Scientist: The target is the bacterial outer membrane lipoprotein Blc: MAVSRYREHMRALLKLLPLVLVASCATGANLRPPATVAEVDISRYMGKWHEIARLPNDFQDQCVADNTAEYTLRDDGRIDVVNRCRTADGEMETVRGIARVQEDDSSNAKLEVSFFDILGWRPVWGDYWIIGLERDYDWAVVGHPDRKYGWILSRAPRLTDTTRERIDRLLREHGYDPEEFTETR

The starting minibinder is: MKENYTPKEKIVMELGRLALAQGFSEFEFFMFMNMLQDKYGVPVSELAEVVLAEHEEEEKKKKQ

Folding the sequences together gives this model.
Amino acid sequence: MAVSRYREHMRALLKLLPLVLVASCATGANLRPPATVAEVDISRYMGKWHEIARLPNDFQDQCVADNTAEYTLRDDGRIDVVNRCRTADGEMETVRGIARVQEDDSSNAKLEVSFFDILGWRPVWGDYWIIGLERDYDWAVVGHPDRKYGWILSRAPRLTDTTRERIDRLLREHGYDPEEFTETR
Amino acid sequence: MKENYTPKEKIVMELGRLALAQGFSEFEFFMFMNMLQDKYGVPVSELAEVVLAEHEEEEKKKKQ
Repeated sequence: MAVSRYREHMRALLKLLPLVLVASCATGANLRPPATVAEVDISRYMGKWHEIARLPNDFQDQCVADNTAEYTLRDDGRIDVVNRCRTADGEMETVRGIARVQEDDSSNAKLEVSFFDILGWRPVWGDYWIIGLERDYDWAVVGHPDRKYGWILSRAPRLTDTTRERIDRLLREHGYDPEEFTETR
Repeated sequence: MKENYTPKEKIVMELGRLALAQGFSEFEFFMFMNMLQDKYGVPVSELAEVVLAEHEEEEKKKKQ
């Protein structure tokens, strides 16, 4: 019994060798960035967004509830970013940043955000890719070229189950696993 | 002062030191260090602890 199952596993491994080679040849395809939406009206995207859910990340570990992002378009075309969340002690934390549309992106769907200024220099910019956007701008899905980050955003603090199911399908189509998202309270 | 840090680790630590000197809160500091981890491809947990400990000692000396 045990020897027979061992030999069966070895046969399966031998059959997978060509698949491993094919997967290696398709490594670039497996690393393709998610598609963004075709076009974003930046002025309509501005205002307040509630975070419905996120991929877990090291930047928001202190946040326990009421995560929001507020975007304000500046006259110079940059975007003021104000992120807020409630911490475990009940206090509201606020983080401010600057966003910009990536220079070579006519869709306005690929942005980058910087939260830290060191002596007038912003050494880090995080990618902010709009991969889903409802027609009336009622909800958005934000991703990342390497799928390191993901957010579900809404104008309302909650989504209907029907809307959430549509977003989960969109996430899968873009190479995300919706079950990995942590619900924001 | 350790001399075993790589050039990338040294850059990350210096940016962390400047951040704290500018008045970053601990929350802002750890958020910043985590973003530097992604940018430079180096683990930051030990670096952040060293830099924060240095800063706390400096703040303690200023109050003496």

Colleague: All structures and effects on binding here are computed from predicted interfaces, not measured.

Scientist: What does Q22F/F27D do? The binder's Q22 hydrogen-bonds to the target's backbone at D117 and L119, and its F27 rests against target Q62 and V95.

Colleague: That mutant scores far below the start, with no reliable placement on the target. Losing either the hydrogen bonds or the aromatic packing could be responsible.

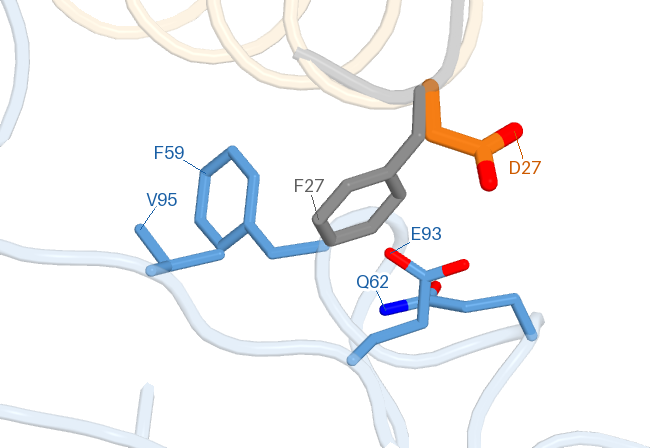
F27D on the earlier pose, with the old side chain gray, the new one orange and target F59, Q62, E93 and V95 blue. Dashes in these pictures mark polar contacts in a single prediction; a bond that most other predictions lack is treated as absent in the text.

Scientist: And F32W/N34K, in helix 2? F32 touches target F116, I118, P123 and V124, while N34 hydrogen-bonds to target D58's backbone.

Colleague: It lands far below the start. Its position is uncertain, but tryptophan may crowd the hydrophobic patch, or lysine may lose the backbone bond.

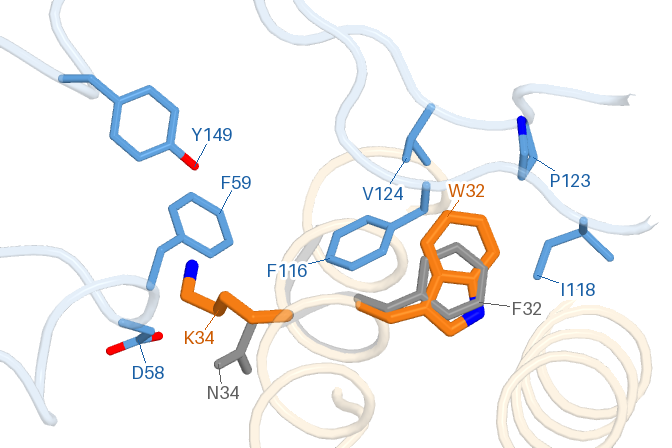
F32W/N34K on the earlier pose, near target D58, F116 and P123.

Scientist: What about L15Y/K39D? L15, in helix 1, leans on target W121, and K39 hydrogen-bonds to target P123's backbone.

Colleague: This scores below the start and has no dependable pose. Aspartate cannot donate lysine's hydrogen bond, although tyrosine's bulk could also matter.

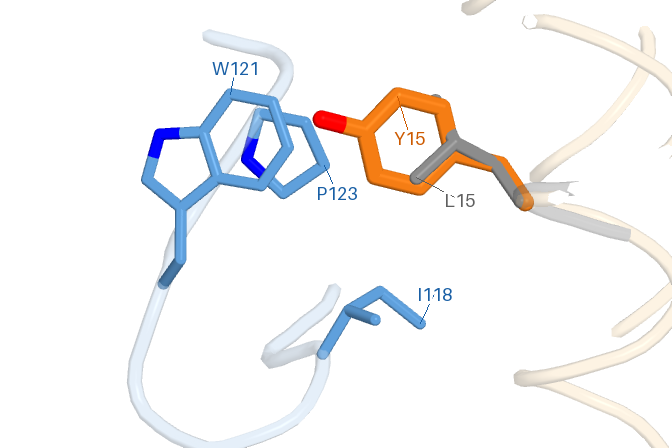
L15Y on the earlier pose, beside target I118, W121 and P123.

Scientist: Suppose L15K alone changes that contact with target W121?

Colleague: The score falls far below the start, and the binder cannot be placed confidently. A charge probably suits this greasy target loop poorly.

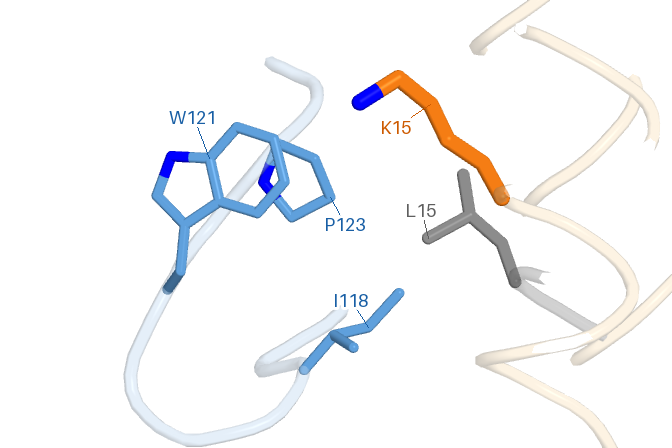
L15K with target I118, W121 and P123.

Scientist: How does F24D/D38I fare? The binder's loop residue F24 covers target F116 and I118. Its D38 forms a salt bridge with target K148 and a hydrogen bond with Y149.

Colleague: Far below the start, with no trustworthy pose. Both changes look mismatched, putting charge against hydrophobic residues and hydrocarbon against polar partners.

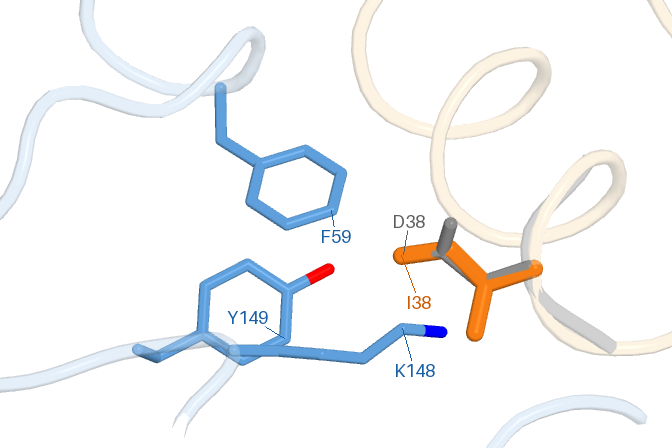
D38I on the earlier pose, near target F59, K148 and Y149.

Scientist: And F30D? F30, in helix 2, has no consistent target contact.

Colleague: It scores far above the start and becomes the best design so far. D30 hydrogen-bonds to target Q62, despite the like charge of target D61 nearby. The binder's F27 gains a backbone hydrogen bond with Q62, and its L15 and L18 reach target I118 and L119, respectively. A small polar side chain seems to help seat the helix.

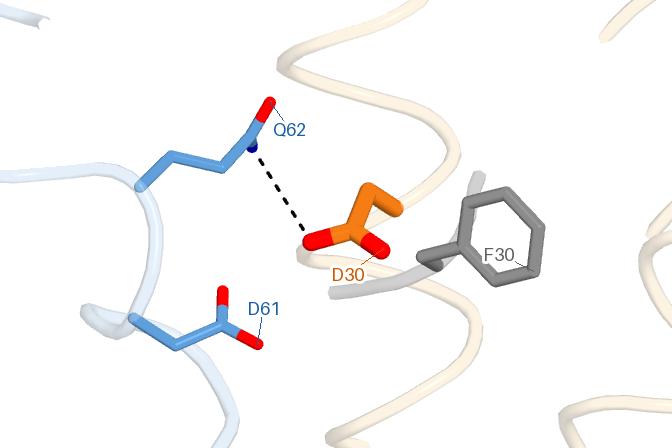
F30D beside target D61 and Q62.

Scientist: With D30 kept, what does F27Y do? F27 now nestles against target Q62, C63, C85, T87 and E93.

Colleague: It drops far below the best design so far. Y27 only grazes target Y6, and D30 loses target Q62. The site apparently cannot accommodate the added hydroxyl.

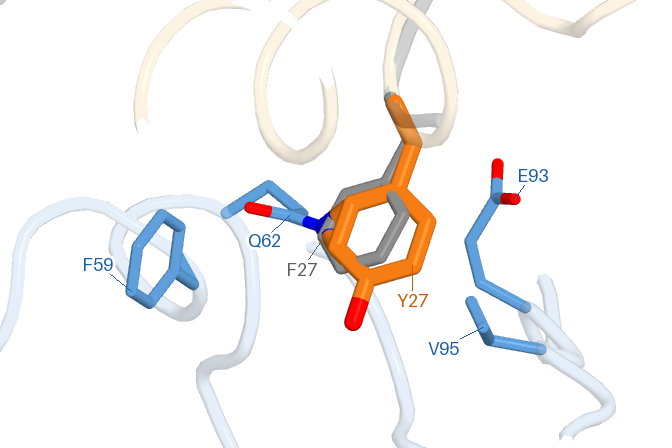
F27Y on the new pose, with target F59, Q62, E93 and V95.

Scientist: And F27N, at the same site?

Colleague: That scores far below the F30D design too. The binder shifts, leaving N27 just brushing target Q62. A small amide probably cannot replace the ring's packing surface.

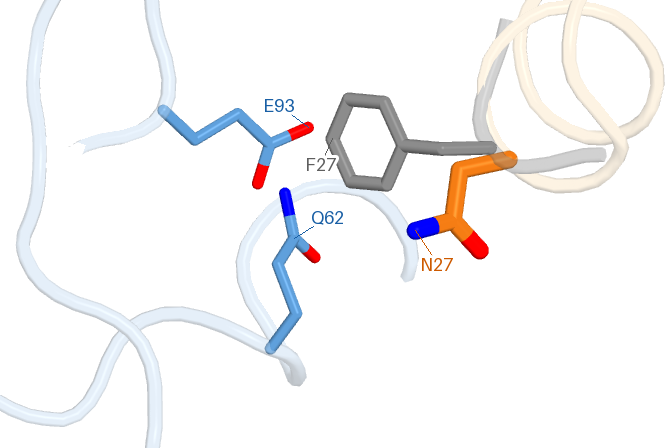
F27N on the new pose, with target Q62 and E93.

Scientist: What of F27L/F32G? It changes that ring and the one lying on target F116, I118 and P123.

Colleague: The pair comes in far below the best design so far, without a credible pose. Both aromatic contacts go, and glycine may loosen the helix, so neither substitution can be singled out.

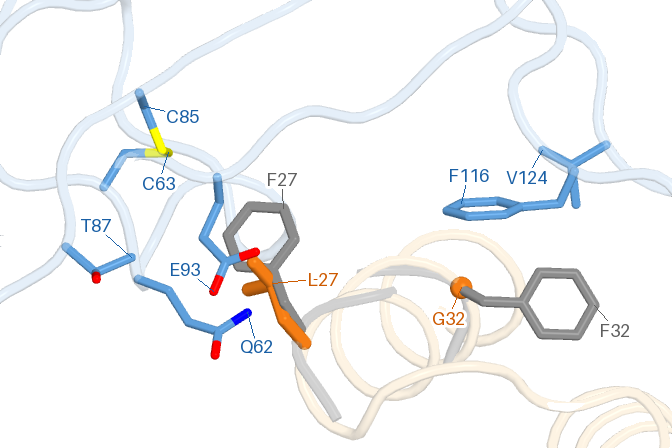
F27L/F32G on the earlier pose, near target Q62, C85 and F116.

Scientist: How about F24W/F32L? Both phenylalanines touch target F116 and I118.

Colleague: It scores far below the F30D design, and its placement is unresolved. Enlarging one side chain while shrinking the other may spoil their joint fit.

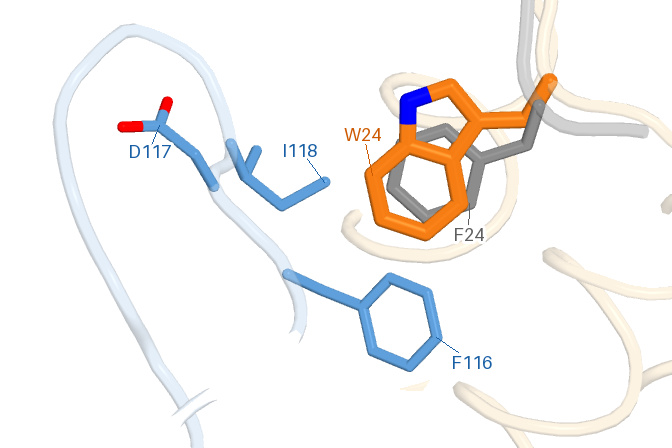
F24W on the earlier pose, beside target F116, D117 and I118.

Scientist: And E28Q/D30F? E28 lies against target F116, and D30 bonds to target Q62.

Colleague: Far below the best design so far. The binder moves, Q28 hardly reaches target F116, and F30 meets target M10, R11 and L14 instead. This fits a polar preference at position 30, though E28Q may contribute.

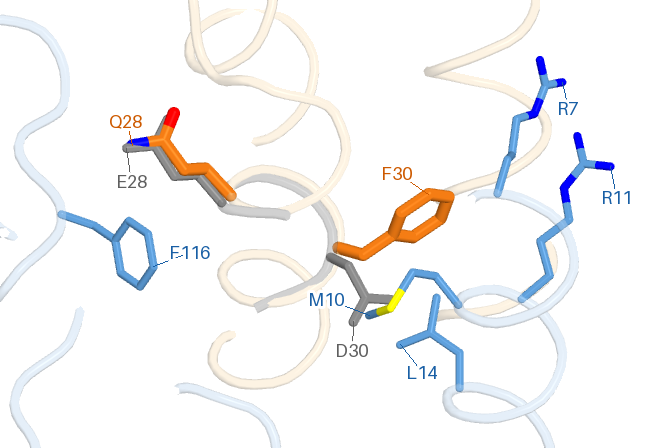
E28Q/D30F on the new pose, with target M10, R11, L14 and F116.

Scientist: What happens with E26D/M35L, in helix 2? E26 has no lasting contact, while M35 sits among target F59, F115, F116 and V124.

Colleague: It scores above the F30D design and becomes the best design so far. D26 touches target A2, and L35 keeps those neighbors except F115, while binder L15 leaves target W121. Leucine may fill the space with less flexibility, but the two effects aren't separated.

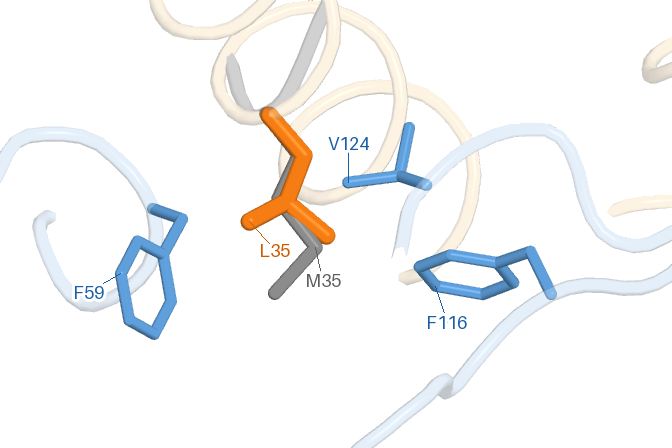
M35L on the new pose, among target F59, F116 and V124.

Scientist: Building on that, what about F27L/D30N? F27 occupies the site around target C63 and C85, and D30 touches target Y6 and Q62.

Colleague: The mutant falls far below the best design so far. In a shifted pose, L27 retains only target Q62, and N30 moves to target L17. Leucine may be a poor substitute for a flat ring.

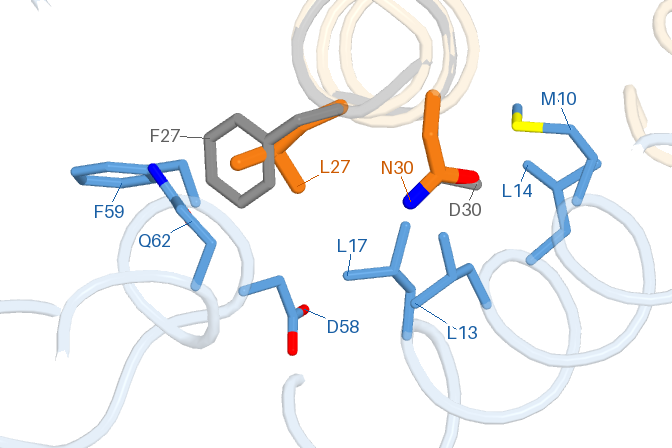
F27L/D30N on the new pose, with target L17, F59 and Q62.

Scientist: And F24K, where the ring covers target F116 and I118?

Colleague: Its score is far below the best design so far. K24 makes only glancing contact with target F116, suggesting that this patch needs a broad nonpolar face.

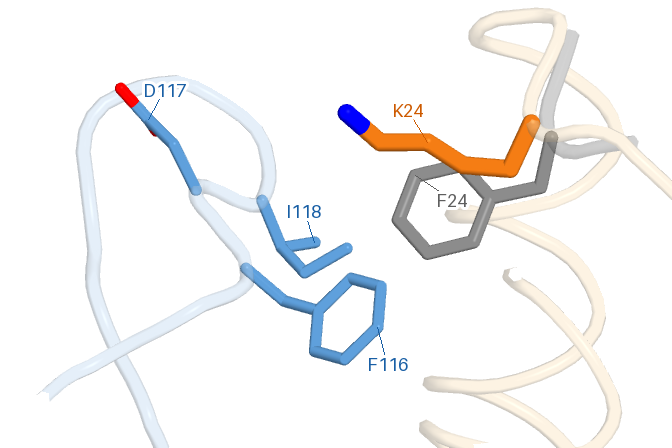
F24K beside target F116, D117 and I118.

Scientist: What does M31I/V44I do? M31 fits among target F59, V95, F115 and F116, and loop residue V44 skims target Y6.

Colleague: It scores far below the best design so far. I31 keeps only target F59 and F116, I44 has no stable partner, and the binder shifts, pulling F27 off target C63 and C85. Branched isoleucine probably lacks methionine's reach, though V44I could share the blame.

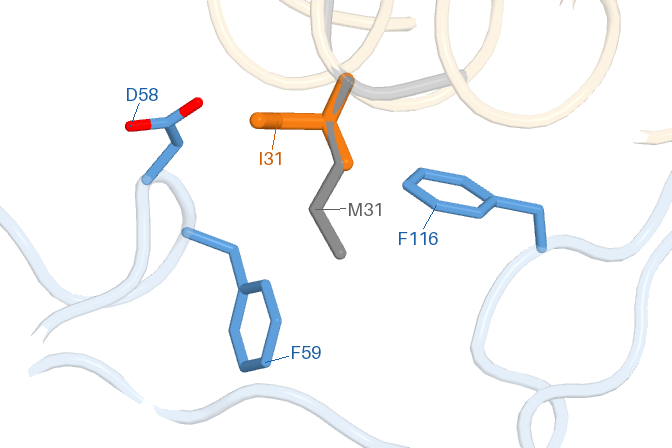
M31I on the new pose, with target D58, F59 and F116.

Scientist: And F32Y/E49P? F32 contacts target F116, I118 and P123, while E49, in helix 3, touches target Y6 and R7.

Colleague: That ends up below the best design so far. Y32 keeps the same partners, but P49 loses its own. Proline may disturb helix 3, or the hydroxyl may be costly to bury.

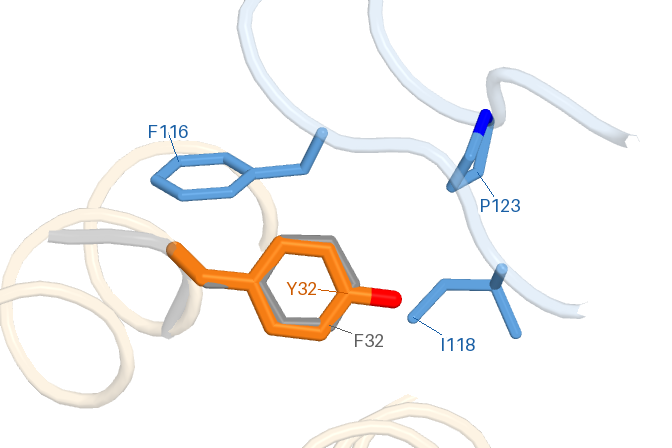
F32Y against target F116, I118 and P123.

Scientist: How does D30N/A53F compare? D30 bonds to target Q62 near D61, and A53, in helix 3, scarcely meets target V3.

Colleague: It scores about level with the best design so far and isn't carried forward. N30 keeps the bond, and F53 finds no regular partner. Position 30 therefore seems to need polarity more than charge, which points to leucine as the problem in F27L/D30N.

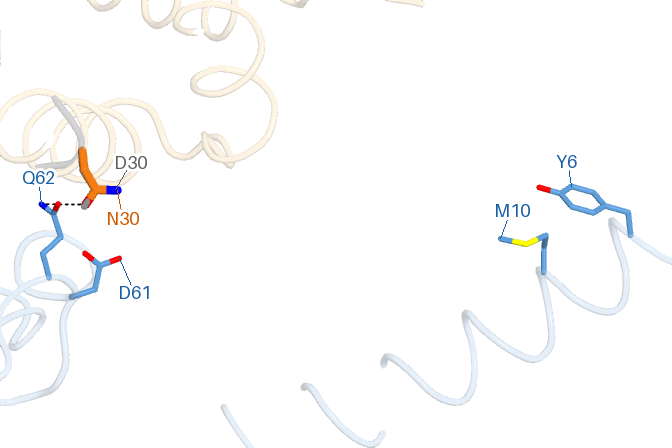
D30N with target Y6, M10, D61 and Q62.

Scientist: What about F24Y/N34Y? F24 covers target F116 and I118. N34 touches target D58 and F59, bonding to D58's backbone.

Colleague: This mutant scores above the best design so far and replaces it. Y24 stays on target F116 and trades I118 for a hydrogen bond to D117's backbone. Y34 loses its backbone bond but still lies against target D58 and F59. The new bond, the broader ring at 34, or both may help.

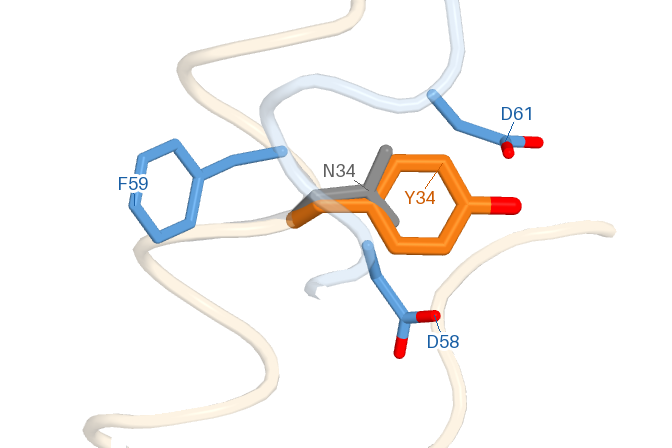
N34Y beside target D58, F59 and D61.

Scientist: Which design is best overall?

Colleague: The one carrying F24Y/E26D/F30D/N34Y/M35L, which scores far above the start and has a confidently predicted interface: MKENYTPKEKIVMELGRLALAQGYSDFEFDMFMYLLQDKYGVPVSELAEVVLAEHEEEEKKKKQ

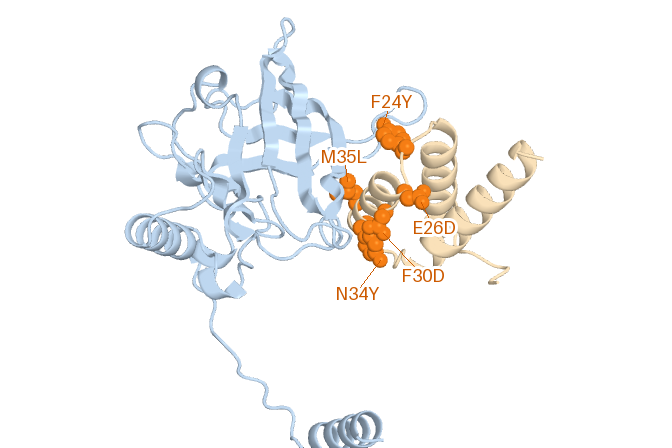
The final complex, with the target pale blue, the binder pale orange and side chains changed from the start as orange spheres.

Scientist: So what does this target want from a binder?

Colleague: The predictions favor a closely fitted hydrophobic face on helix 2. Phenylalanine at 27 sits by target C63 and C85, while the binder's M31, F32 and L35 cover the patch around target F59 and F116. Binder L15 and L18 meet target I118, and position 24 suits phenylalanine or tyrosine.

Around that face, they favor a small polar residue at 30 bonding to target Q62, the clearest single gain. The best design also has tyrosine at 34, keeps Q22 and K39 bonded to the target's backbone, and pairs D38 with target K148, though none of these positions is varied alone. They argue against lysine at 15 or 24, phenylalanine at 30 and replacing F27, even with tyrosine. Less certainly, since the evidence comes from paired substitutions, avoid branching at 31, resizing 32 and putting proline in helix 3.